# Fitting a nanobody to the side of a helix

How does a binder grip a surface that mixes charges, nonpolar side chains and exposed backbone? Each polar group it buries loses water and needs a replacement partner, while nonpolar patches need a close fit. That is the problem posed by this largely helical site on a predicted SnoaL-like aldol condensation-catalyzing enzyme from Glycomyces.

Target sequence: MTTDKKQIIRTALAELFGSGGTDALEPYLKDDFTDRGPGIVASGKDEWLEAVRRIPAADMKIEIRLLLEDGDHVTMLSRRWLPWAGHWIAAADVWRFEGDRIAEHVEVFQPIPEDAAAPVPHSLMP

Starting nanobody: QVQLQESGGGLVQSGGSLRLSCAASRNTGEIAFMGWYRQAPGNQRELVASILSNGGTNYVDSVKGRFTISRDIAENTVYLQMNSLNPEDTAVYYCKGARWNRDTLTAYWGKGTQVTVSS

A model of the two together, with the target as the first chain:
Amino acid sequence: MTTDKKQIIRTALAELFGSGGTDALEPYLKDDFTDRGPGIVASGKDEWLEAVRRIPAADMKIEIRLLLEDGDHVTMLSRRWLPWAGHWIAAADVWRFEGDRIAEHVEVFQPIPEDAAAPVPHSLMP
Amino acid sequence: QVQLQESGGGLVQSGGSLRLSCAASRNTGEIAFMGWYRQAPGNQRELVASILSNGGTNYVDSVKGRFTISRDIAENTVYLQMNSLNPEDTAVYYCKGARWNRDTLTAYWGKGTQVTVSS
């Protein structure tokens, strides 16, 4: 059977943004899982699980613009509402799998300008 | 728009039972997460129970052994069976669902249903 890596991520996200829980994701994290990003920096699964508990993820919103799998990597482009900051962010996330387990996660993000309904100037063609 | 409709609330004596239902429109697709929350007057809304698409469930400690969350996938409906009710369970109960619409995860709240437990 082939591991459906995107489905693992989607189920984990649904729990995280639903209740803040991590039960769906935890069995898929390697013990030496690493996370690097502006919100969480963790070396090891237990450190990450403790760190994520401090994030009020159930109060956040998420809109996924892209979720792609290529080989051992899953890449997500999303926007997220941060209630404590009062604005949206644009975020990119990459998970790297080793077999059926997640070895690494990297995240970058930036605030979204208030007039996000208009195309950005780099949309290019007249 | 996706709407969640709670039903099954009402007045019940202490020690009694109620079954709450939370239905989504049949044309809204599958719910990936469903949770029941409650809010008593003067308190913040709290998670009571949740269920995932993989069947995993979670409960707040004060309801363990008394409440059971379950789902009917075909009807896009989630149930909360509440047994051995006591006055501390009195609250407005809200359903929260999260579902995939293609690649977008969207969360929805119901309007709430009152549960009142008399002593």

Every binding verdict here is computed from a predicted structure, and nothing is measured. Numbering is sequential along each chain rather than by an antibody scheme. Target residues are always identified as such, and all others are the binder's. The parent is the best design so far.

## 1. Positions 53, 58, 96 and 104

What follows from S to D at position 53, N to R at 58, K to R at 96 and T to N at 104? Initially, S53 grazes target T11, N58 hydrogen-bonds to target D23, K96 bonds to the backbone of target G18 and A58, and T104 rests against target E63.

The set is predicted to boost binding and becomes the parent. R96 adds a bond to the backbone of target F17, and N104 bonds to that of target I64, while D53 and R58 make only glancing contact. Backbone bonding may help, but no single mutation can take the credit.

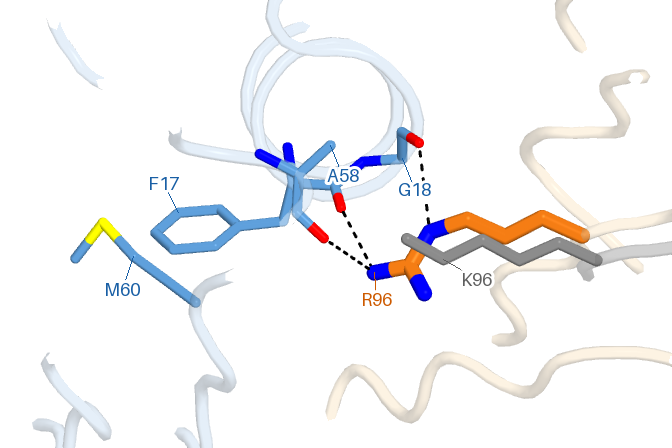
K to R at position 96, with the old side chain gray, the new one orange, and target F17, G18, A58 and M60 blue. Each close-up shows one of several predicted models, with close polar atoms joined by dashes; the text follows the consensus of the predictions, so the two can differ.

## 2. Position 103

D103 forms a salt bridge with target R10. What does D to E at position 103 do?

It is computed to be unfavorable, so D103 stays. E103 lies against target I64 without the bridge, and W100 loses touch with target L13. The charge is the same, so the extra methylene probably misplaces the carboxylate.

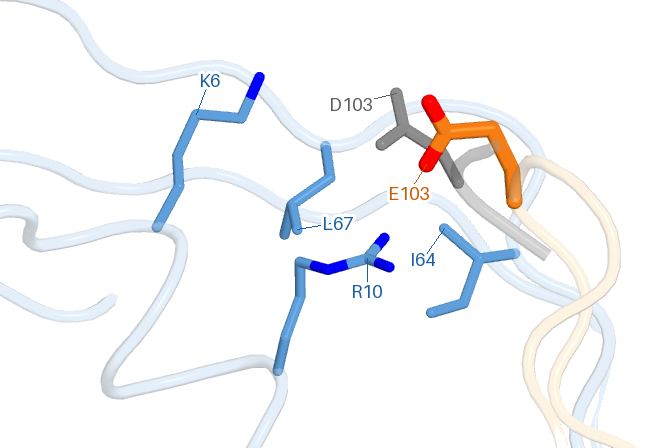
D to E at position 103, with target K6, R10, I64 and L67.

## 3. Position 33

F33 covers target A14, G18 and S19. How does F to L at position 33 fare?

This mutation is predicted to diminish binding and is dropped. L33 touches target E15, G18 and S19 but leaves A14. Although R58 and W100 gain contacts, a flat ring may cover this helix end better than a branched chain.

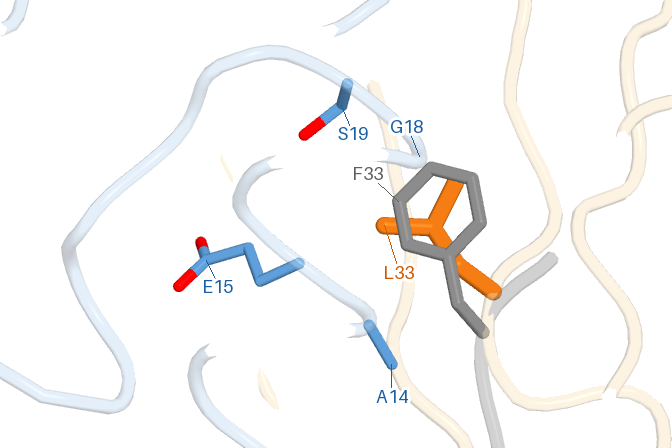
F to L at position 33, with target A14, E15, G18 and S19.

## 4. Positions 32 and 96

What about A to V at position 32 with R to V at 96? A32 brushes target A14, and R96 bonds to the backbone of target F17, G18 and A58.

The pair is computed to be strongly unfavorable, and the parent stands. The mutant has no reliably modelled placement. Valine's side chain cannot donate hydrogen bonds, a plausible cause, though crowding at 32 could also contribute.

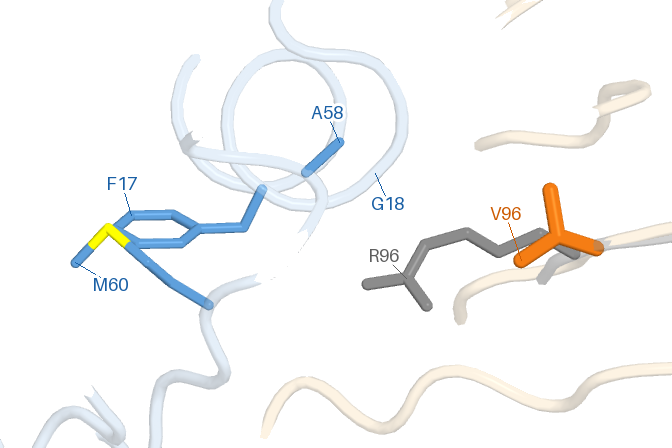
R to V at position 96, with target F17, G18, A58 and M60.

## 5. Positions 31 and 32

I31 has no lasting target contact, and A32 only skims target A14. Does I to P at position 31 with A to G at 32 matter?

It does: the pair is predicted to boost binding and is kept. Neither position gains contacts, but D53 now hydrogen-bonds to target Q7 and T11, while L105 leaves target I62. Proline restricts a backbone and glycine frees it, so the CDR1 loop may settle differently.

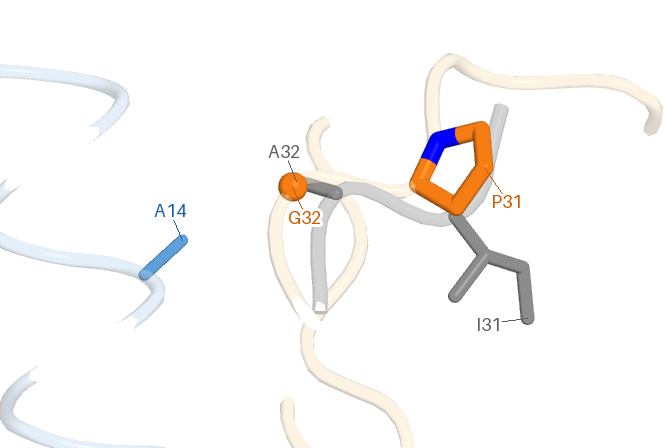
I to P at position 31 and A to G at 32, with target A14.

## 6. Position 99

R99 makes no consistent contact with the target. What comes of R to F at position 99?

The change is computed to be highly favorable and joins the parent. F99 has no steady partner either, though L105 regains target I62. The contacts do not explain so large a gain; an effect on the shape of the CDR3 loop is one possibility.

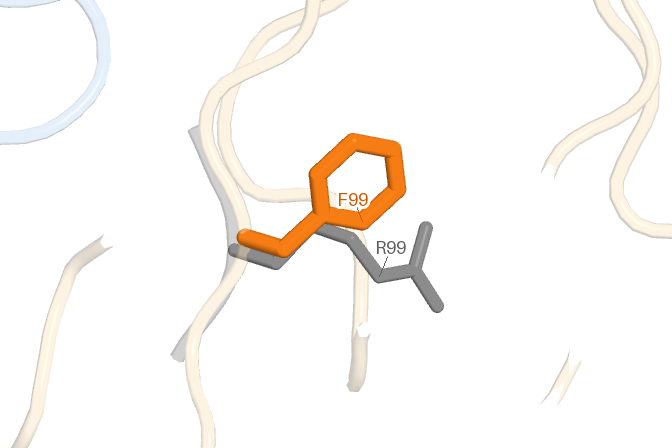
R to F at position 99, with no target residue near enough to draw.

## 7. Positions 52 and 103

L52 lies against target T11, E15 and A24, and D103 now forms salt bridges with target K6 and R10. What happens with L to S at position 52 and D to N at 103?

Together they are predicted to diminish binding sharply, and neither is kept. S52 merely grazes target T11, and neutral N103 holds target R10 by a hydrogen bond alone. Lost packing, lost charge pairing or both could be responsible.

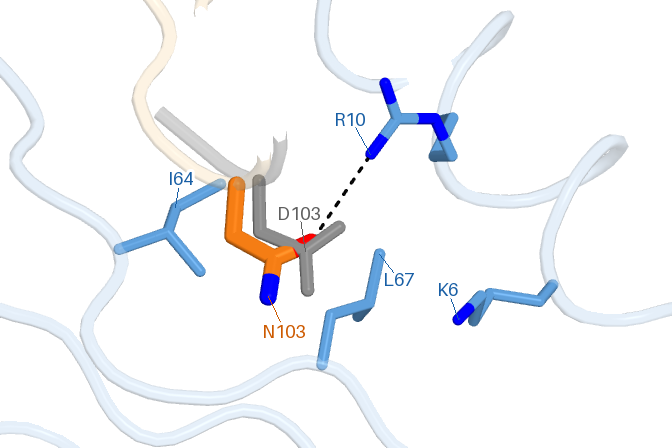
D to N at position 103, with target K6, R10, I64 and L67.

## 8. Positions 33 and 96

How does the binder respond to F to Y at position 33 with R to L at 96? F33 contacts target A14, E15, G18 and S19, beside the backbone that R96 holds.

The computed result is very unfavorable, leaving the parent in place. No dependable binding geometry emerges. Leucine cannot replace arginine's hydrogen bonds, which seems a likely problem, but tyrosine's share is not isolated.

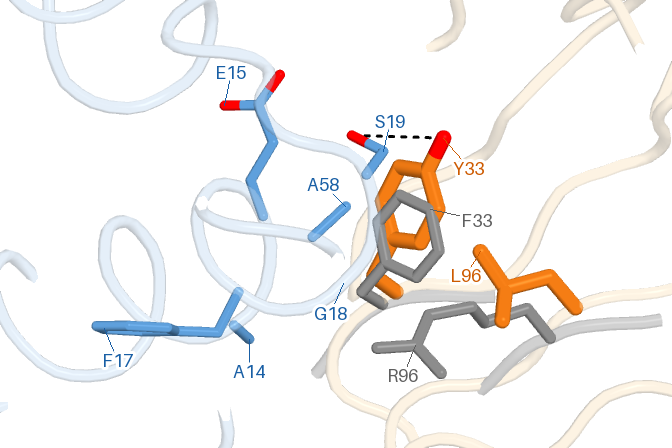
F to Y at position 33 and R to L at 96, with target A14, E15, F17, G18, S19 and A58.

## 9. Position 53

D53 touches and hydrogen-bonds to target T11. What is the effect of reverting D to S at position 53?

Predicted binding is essentially unchanged, and D53 stays. S53 scarcely reaches target T11, and L52 loses its contact there. This hydrogen bond may be worth little more than the bonds to water it replaces.

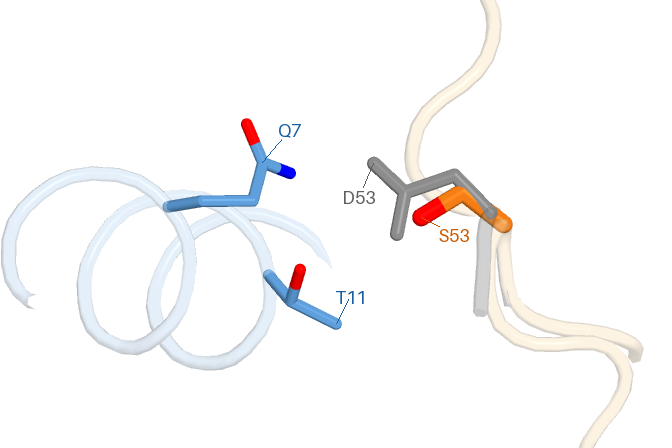
D to S at position 53, with target Q7 and T11.

## 10. Positions 58, 96, 100 and 105

What results from R to N at position 58, R to W at 96, W to D at 100 and L to F at 105? R58 pairs with target D23, and R96 holds the target backbone. W100 meets target R10, L13 and I64, while L105 meets target L13, A14, F17 and I62.

This mutant is predicted to diminish binding greatly and is discarded. Its position on the target is uncertain. Disrupting polar bonds and nonpolar packing at once may explain the loss, but the blame cannot be divided.

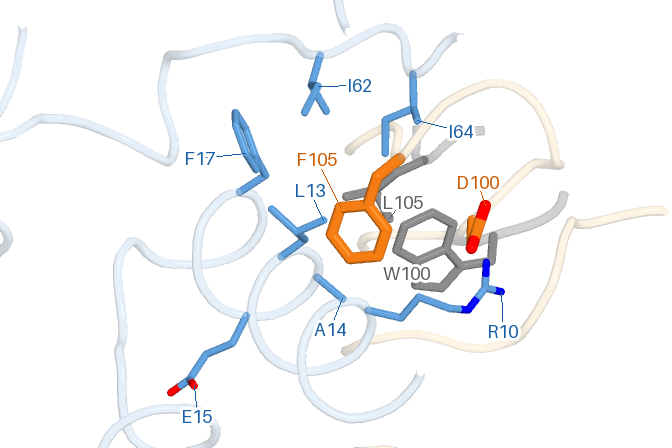
W to D at position 100 and L to F at 105, laid onto the parent's pose, with target R10, L13, A14, F17, I62 and I64.

## 11. Position 107

A107 just reaches target F17. Where does A to L at position 107 lead?

Leucine is computed to be favorable and is carried forward. L107 sits against target F17, W100 gains target L67, and L105 loses target I62. The longer side chain probably buries nonpolar surface that alanine leaves open.

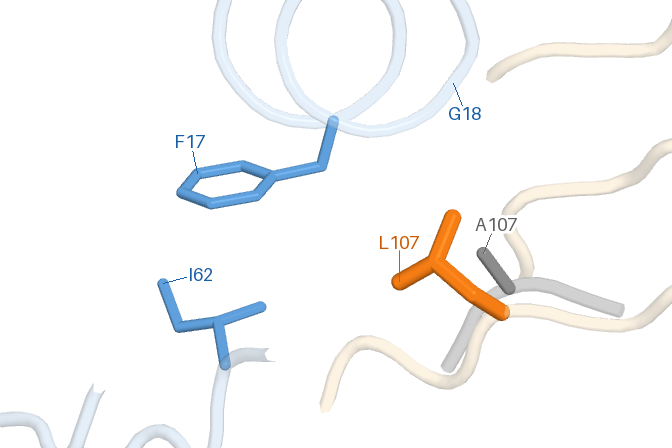
A to L at position 107, with target F17, G18 and I62.

## 12. Position 96

R96 bonds to the backbone of target F17, G18 and A58. What does R to K at position 96 do on its own?

The swap is computed to be about neutral, and the parent keeps R96. K96 bonds to the same residues and also leans on target G18. Either long, positive donor seems to serve, which suggests that arginine alone does not explain the first mutant's gain.

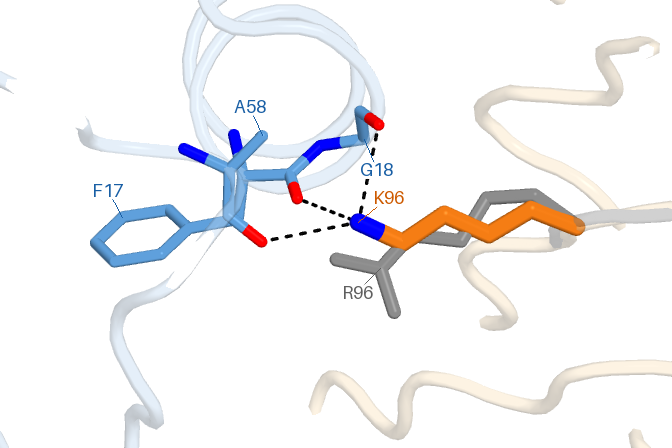
R to K at position 96, with target F17, G18 and A58.

## 13. Positions 96 and 107

With R96 on that backbone and L107 against target F17, how do R to Q at position 96 and L to F at 107 fare?

They are predicted to diminish binding and are set aside. F107 contacts target F17 and G18, but Q96 only brushes G18. Shorter, uncharged glutamine loses the backbone bonds, the likelier cause, although F107 is not tested alone.

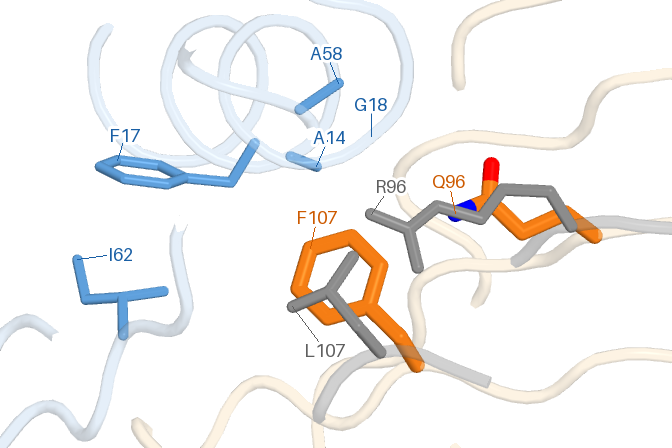
R to Q at position 96 and L to F at 107, with target A14, F17, G18, A58 and I62.

## 14. Positions 33 and 52

F33 spans target A14, E15, G18 and S19, and L52 spans target T11, E15 and A24. What about F to H at position 33 with L to K at 52?

The combination is computed to be unfavorable and is not adopted. H33 keeps its neighbors and adds a hydrogen bond to target S19, but K52 loses target T11 and W100 loses target L67. Burying more polar groups may cost more than the new bond repays.

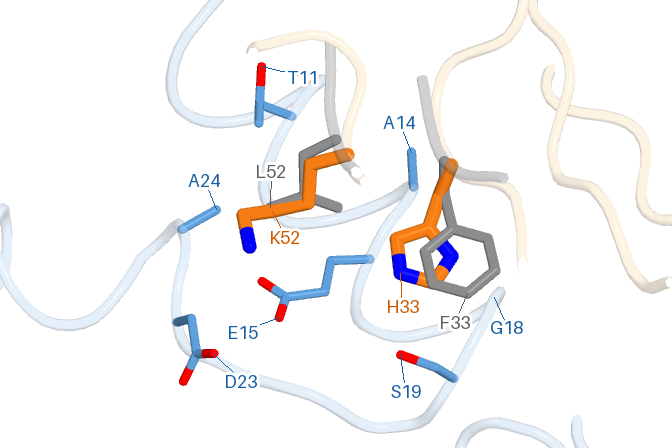
F to H at position 33 and L to K at 52, with target T11, A14, E15, G18, S19 and A24.

## 15. Positions 33, 101, 102 and 104

What follows from F to Y at position 33, N to G at 101, R to G at 102 and N to T at 104? F33 covers the same patch, N101 lacks a steady partner, R102's backbone bonds to target R10, and N104 grazes target I64.

These mutations are predicted to diminish binding, so the parent remains. The contacts are unchanged and offer no explanation. The glycines might loosen CDR3, or the tyrosine hydroxyl might be costly to bury.

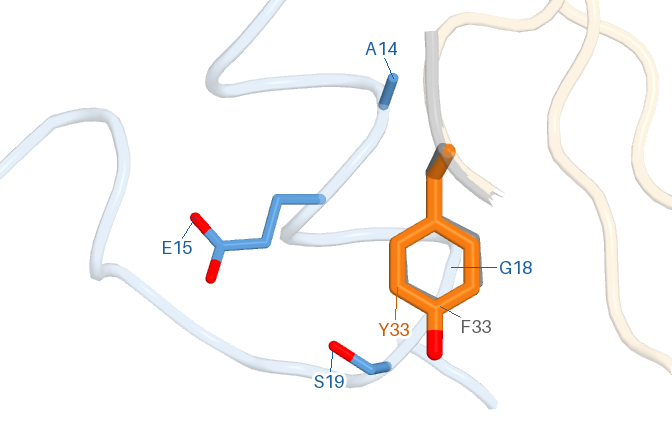
F to Y at position 33, with target A14, E15, G18 and S19.

## 16. Position 52

L52 touches target T11, E15 and A24. What does L to N at position 52 bring?

Predicted binding holds roughly steady, and L52 is retained. N52 contacts only target E15, and W100 loses target L67. Leucine's packing appears dispensable, which hints that the lost charge at 103 matters more in mutant 7, though serine need not behave like asparagine.

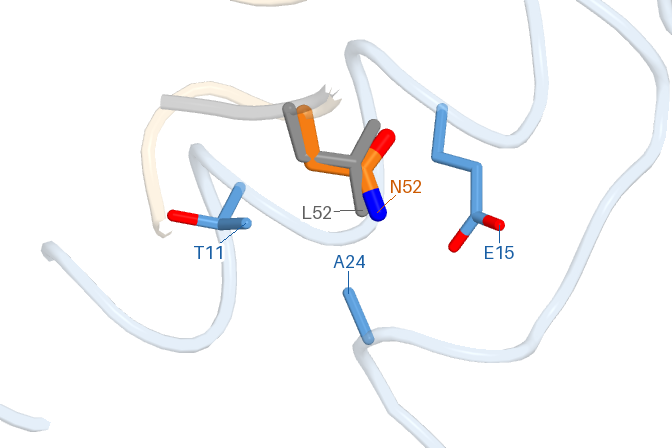
L to N at position 52, with target T11, E15 and A24.

## What this target wants

The best design combines mutants 1, 5, 6 and 11. It has a confidently modelled interface and is predicted to bind far better than the start.

Final nanobody: QVQLQESGGGLVQSGGSLRLSCAASRNTGEPGFMGWYRQAPGNQRELVASILDNGGTRYVDSVKGRFTISRDIAENTVYLQMNSLNPEDTAVYYCRGAFWNRDNLTLYWGKGTQVTVSS

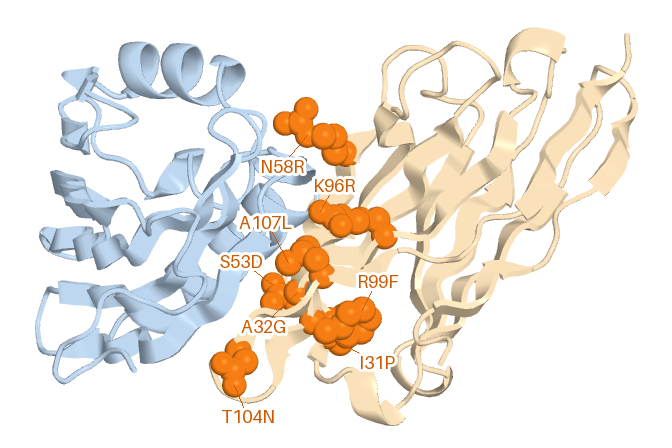
The final complex, with the target pale blue, the binder pale orange, and side chains that differ from the start as orange spheres.

The predictions favor a long, positive hydrogen-bond donor, R or K, at position 96, facing the backbone of target F17, G18 and A58. They favor a short acid, D103, beside target K6 and R10. Nonpolar cover comes from F33 over the helix end, L107 on target F17, and W100 and L105 around target L13, although those last two are never changed alone. Y37, L47 and R58 add contacts at target G18, S19 and D23, respectively.

P31 with G32, and F99, are favored despite little direct contact, perhaps through loop shape, while position 52 tolerates asparagine and 53 serine. The predictions argue against lengthening the acid at 103 or putting leucine at 33 and, from combined mutations only, against an uncharged side chain at 96 or 103.